The target was a bacterial DsrE/DsrF/DsrH-like protein.

Target sequence: MKNSILIFTTLFSFICGTQQLQAQDFNTTKNNYLILSKNIQQLKPVLLTAQSLATEDGINYGDFYVIICGKTVKDIPNNTEFKTLLEEAKFLNIKVFVCGISLKKFNITPKQLPDSIVVTENGILYGFQLTKNGFLTLTI

Starting nanobody, numbered sequentially: QVQLQESGGGLVQPGGSLRLSCAASGSTKILAFMGWYRQPPGKQREWVATINAGGRINYADSVKGRFAISRDNAKNTVYLQMNDLKPEDTAVYYCNAPGGTSGSWGQGTQVTVSS

All structures and effects on binding described here were computed, not measured.

## Candidate 1: T50M

T50M, in CDR2, ranked far worse than the starting design. T50 had packed against target F91 and hydrogen-bonded to its backbone, whereas the variant could not be placed reliably on the target. Methionine is longer and has no hydroxyl, so it probably suited neither the space nor the polar partner.

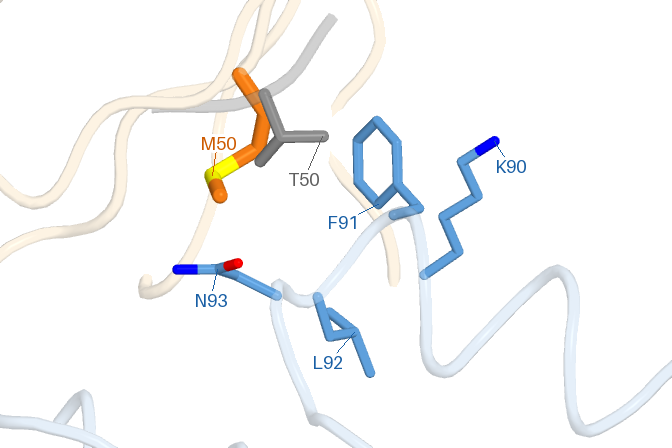
T50M is shown with the old side chain in gray, the new one in orange and target K90, F91, L92 and N93 in blue. Each close-up shows one of several predicted models, with close polar atoms joined by dashes; the text counts only contacts that most of the models share.

## Candidate 2: N52L/R56K/P98I

N52L/R56K/P98I was predicted to boost binding and became the parent for further edits. In CDR2, L52 packed against target Y61 and N93, which asparagine had only grazed. K56 kept the salt bridge to target D63 but lost arginine's hydrogen bond to the backbone of target D25. In CDR3, I98 retained proline's contact with target F91 and also reached Q51. Fuller nonpolar packing may explain the gain, though no edit was tested alone.

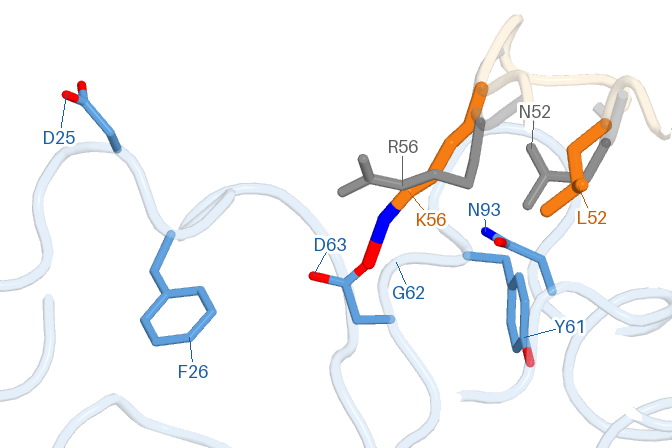
R56K and N52L are shown with target D25, Y61, D63 and N93.

## Candidate 3: A32F

A32F was predicted to diminish binding sharply. The small A32, in CDR1, had rested against A54 on a target helix, and with phenylalanine no dependable binding pose emerged. A rigid aromatic ring probably could not fit so close to the helix.

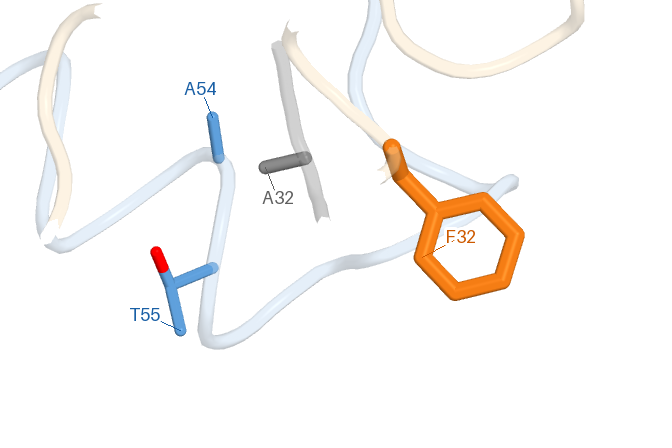
A32F is overlaid on the parent's pose beside target A54 and T55.

## Candidate 4: L52V

L52V ranked better and was carried forward. The shorter valine stayed against target N93 but gave up Y61. Elsewhere, binder N58 lost a hydrogen bond to target N93, while the backbone of binder G100 gained one to target T55. The benefit may therefore have come from a small resettling of the nanobody.

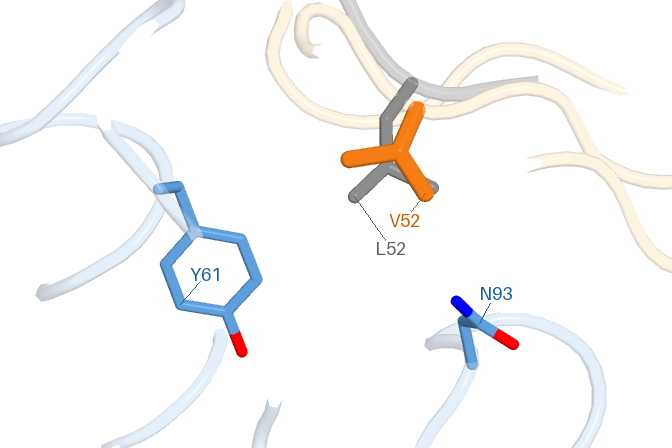
L52V is shown with target Y61 and N93.

## Candidate 5: M34I/T50Y/G54Y

With M34I/T50Y/G54Y, the design ranked far worse, and its position on the target became uncertain. Binder M34 and G54 had made only glancing contacts, whereas T50 had held target F91 by both packing and a hydrogen bond. Given the result of T50M, the bulky Y50 was a likely culprit, although the other edits could have contributed.

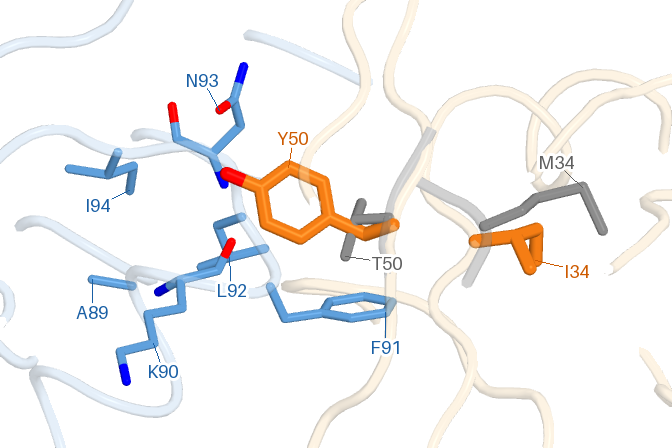
T50Y and M34I are overlaid on the parent's pose near target K90, F91, L92 and N93.

## Candidate 6: L31F/G54N/G99L

L31F/G54N/G99L ranked better, giving a new parent. Both glycines had been scarcely in contact with the target. In CDR2, N54 now hydrogen-bonded to the backbone of target Y61 and G62 and packed against Y61, its amide being a natural partner for a loop's exposed peptide groups. In CDR3, L99 leaned on target T55. Binder position 31 made no lasting contact before or after, so the glycine replacements were the more plausible contributors.

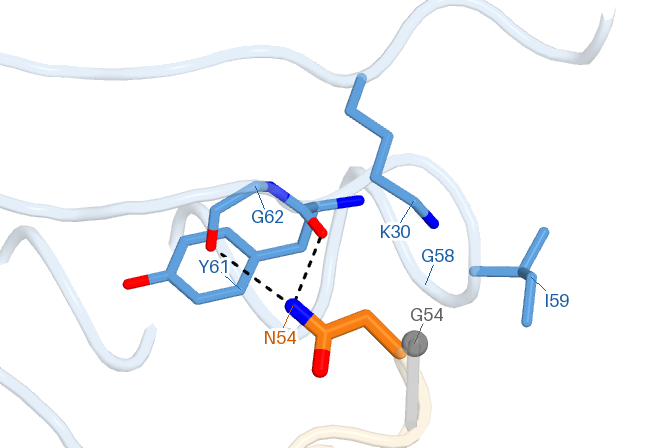
G54N is shown with target I59, Y61 and G62.

## Candidate 7: N58F

N58F left predicted binding essentially unchanged and was not kept. This CDR2 residue exchanged a hydrogen bond to target N93, present again in the parent, for packing against the same residue. The backbone of binder G100 also gained a hydrogen bond to target Q51. Gains and losses apparently balanced.

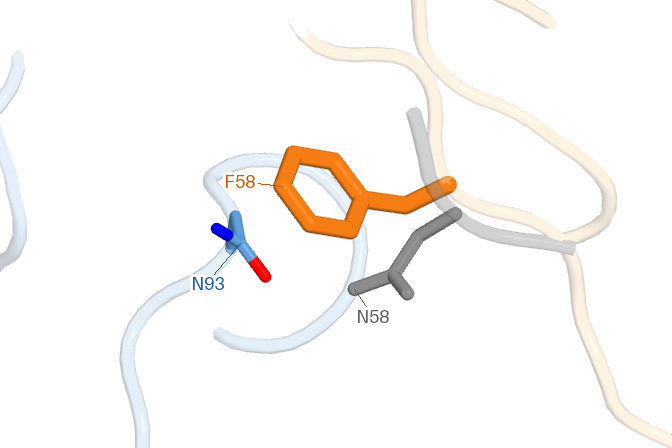
N58F is shown beside target N93.

## Candidate 8: G35P

G35P ranked far below the parent. G35, at the end of CDR1, had only brushed target F91, so its contacts did not explain why the variant yielded no reliable complex. Proline restricts the backbone and removes its amide hydrogen, which may have distorted the strand supporting the binding face.

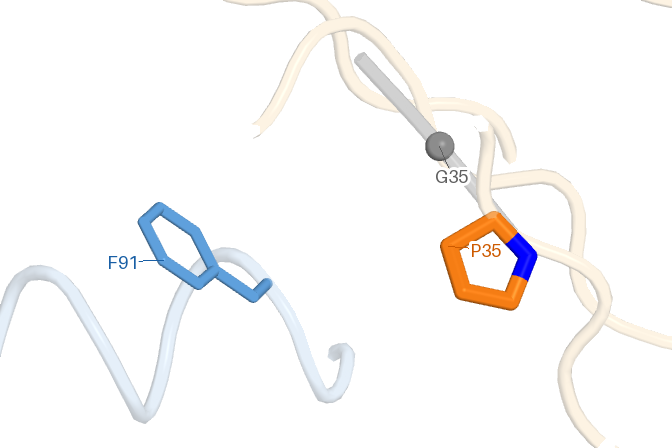
G35P is shown beside target F91.

## Candidate 9: A32G/G35L/L99I

The combination A32G/G35L/L99I was predicted to diminish binding. G32 traded packing against target A54 and T55 for a backbone hydrogen bond to T55. I99 left target T55 to pack against L92, its backbone bonding to target Q51. L35 still hardly reached target F91, while binder Y37 and N96 lost contact with that ring and binder W47 with target K90. The new contacts apparently could not offset this loosening.

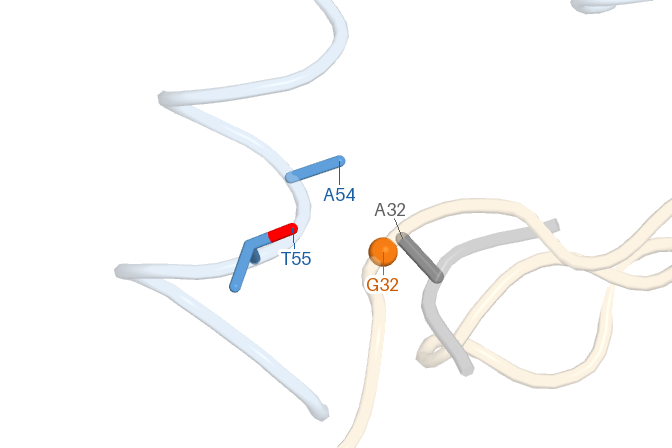
A32G is shown with target A54 and T55.

## Candidate 10: V52Y/N54V/T101N

A large drop in predicted binding followed V52Y/N54V/T101N. Y52 only skimmed target Y61, against which valine had packed. V54 met target I59 but lacked the amide to bond to the backbone of Y61 and G62, and binder N101 remained peripheral. Binder K56 also lost its salt bridge to target D63, and G100 its hydrogen bond to target T55, suggesting a disturbance well beyond the edited sites.

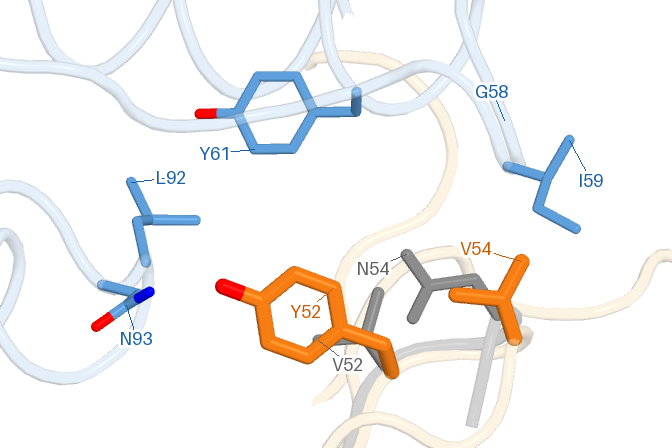
N54V and V52Y are shown near target I59, Y61, L92 and N93, with the parent overlaid on the new pose.

## Candidate 11: A32Q/V52H/L99Y

A32Q/V52H/L99Y ranked worse. Each position kept its partners: Q32 lay against target A54 and T55, H52 against target Y61, and Y99 against target T55. The contacts thus offered no clear explanation, though burying larger, more polar side chains without new hydrogen bonds can be costly.

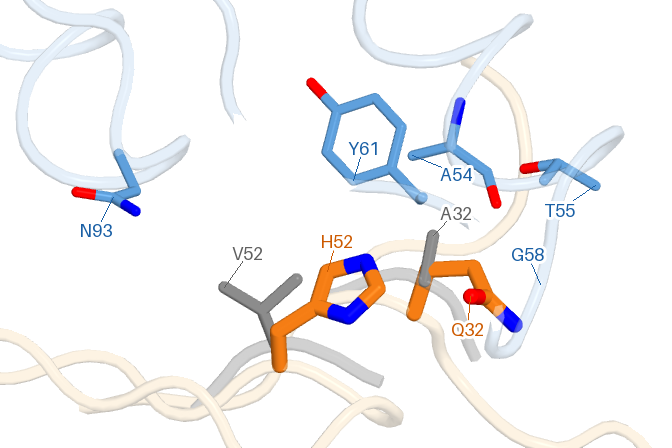
A32Q and V52H are shown with target A54, T55 and Y61.

## Candidate 12: A32S/F33Y/N54M

A32S/F33Y/N54M was predicted to diminish binding greatly. CDR1 actually gained contacts, as S32 hydrogen-bonded to target T55 and Y33 extended its packing to target Q51. M54, however, rested on target I59 and lost the hydrogen bonds to the backbone of Y61 and G62. That loss, perhaps with the cost of stripping water from the new hydroxyls, may have outweighed the additions.

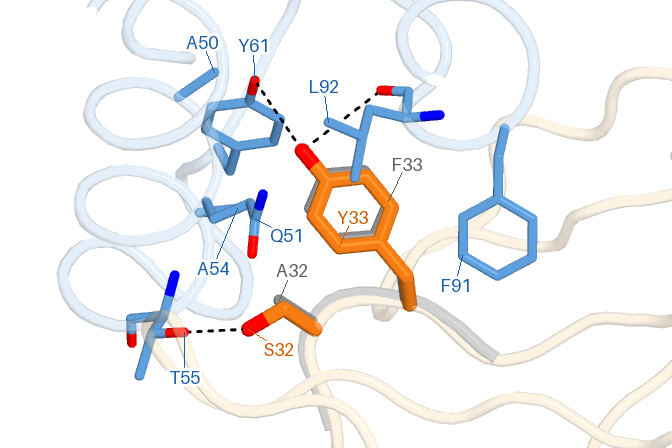
F33Y and A32S are shown with target Q51, A54, T55, F91 and L92.

## Candidate 13: K29V/V52N/K56R

K29V/V52N/K56R ranked far worse, and no convincing pose was found. Binder K29 had made no consistent contact, while V52 had packed against target Y61 and K56 had paired with target D63. Restoring N52 and R56 undid part of candidate 2, but the starting design had docked with both, so those reversions alone did not readily explain the result.

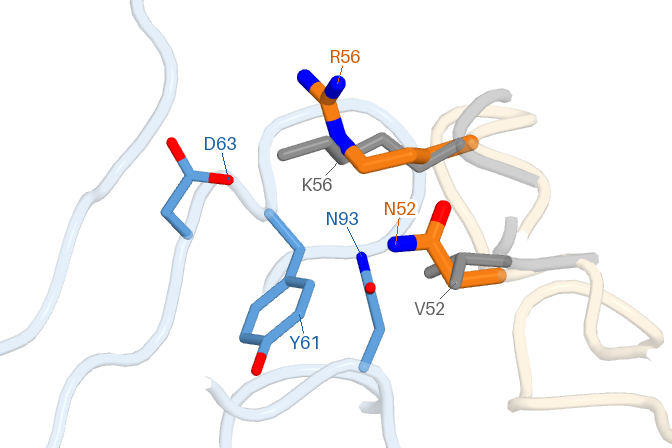
K56R and V52N are overlaid on the parent's pose near target Y61, D63 and N93.

## Candidate 14: T50M

Applied to the current parent, T50M again ranked far worse. This time a pose was available: methionine packed against target F91 and L92 but made no hydrogen bond to the F91 backbone. Binder N96 and I98 also lost their hold on target F91, suggesting that the longer side chain disrupted the arrangement around the ring.

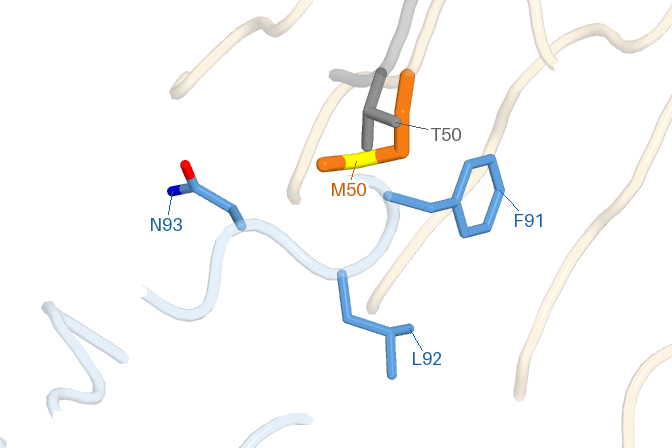
T50M is shown with target F91, L92 and N93.

## Candidate 15: G35M/G100Y/T101S

G35M/G100Y/T101S ranked about level with the parent and was not adopted. Y100 kept its backbone hydrogen bond to target T55 and added packing there, while S101 hydrogen-bonded to target S52 and the backbone of L48. M35 made little contact with target F91, and binder N96 and I98 came away from it. Gains along one target helix may have been cancelled by losses at the other.

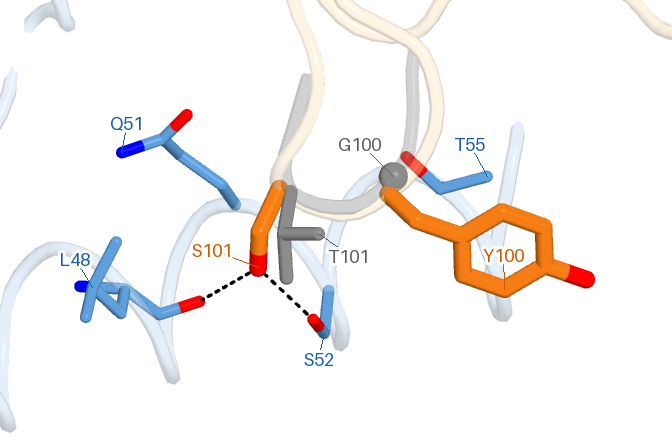
G100Y and T101S are shown with target L48, Q51, S52 and T55.

## Candidate 16: V52L

V52L was predicted to boost binding and was kept. In this parent, valine packed only against target Y61, whereas leucine spanned Y61 and N93, and binder K56 regained contact with N93. The opposite edit had helped in candidate 4, so the preferred size apparently changed with the arrival of L31F/G54N/G99L.

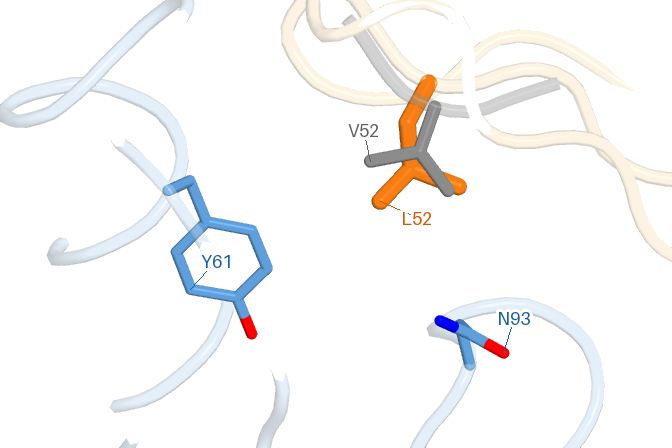
V52L is shown with target Y61 and N93.

## What the predictions favored

Candidate 16 was the best design overall. It carried L31F/N52L/G54N/R56K/P98I/G99L and ranked far better than the start, with a confidently predicted interface.

Final sequence: QVQLQESGGGLVQPGGSLRLSCAASGSTKIFAFMGWYRQPPGKQREWVATILANGKINYADSVKGRFAISRDNAKNTVYLQMNDLKPEDTAVYYCNAILGTSGSWGQGTQVTVSS

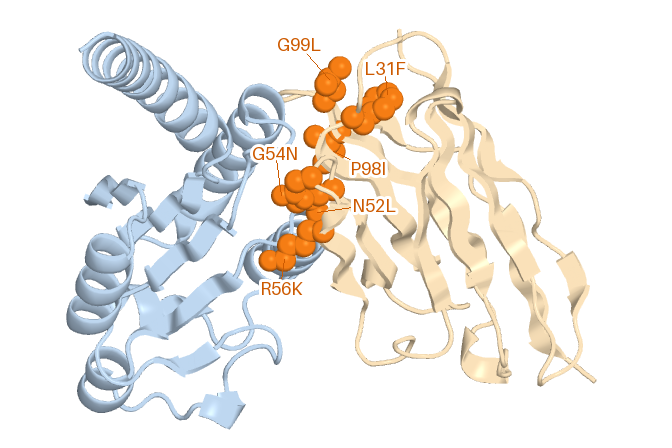
The final complex is shown with the target in pale blue, the binder in pale orange and the side chains that differ from the start as orange spheres.

The predictions favored a binder that enclosed target F91, here with F33, Y37, W47, T50, N96 and I98. The clearest preference was for threonine at binder position 50, compact and able to hydrogen-bond to the target backbone. Against target A54 and T55, the best designs placed a small A32 and an aliphatic L99, with the G100 backbone bonding to the same helix.

Around target Y61, D63 and N93, the favored CDR2 had an aliphatic residue at 52, sized to its context, an asparagine at 54 to engage the loop backbone, and a lysine at 56 for the salt bridge. Binder positions 58, 100 and 101 accepted the changes tried without net benefit.

The predictions disfavored larger side chains at binder position 50, phenylalanine at 32, proline at 35 and combinations that made 54 nonpolar. Added contacts brought no predicted gain when the packing around target F91 loosened.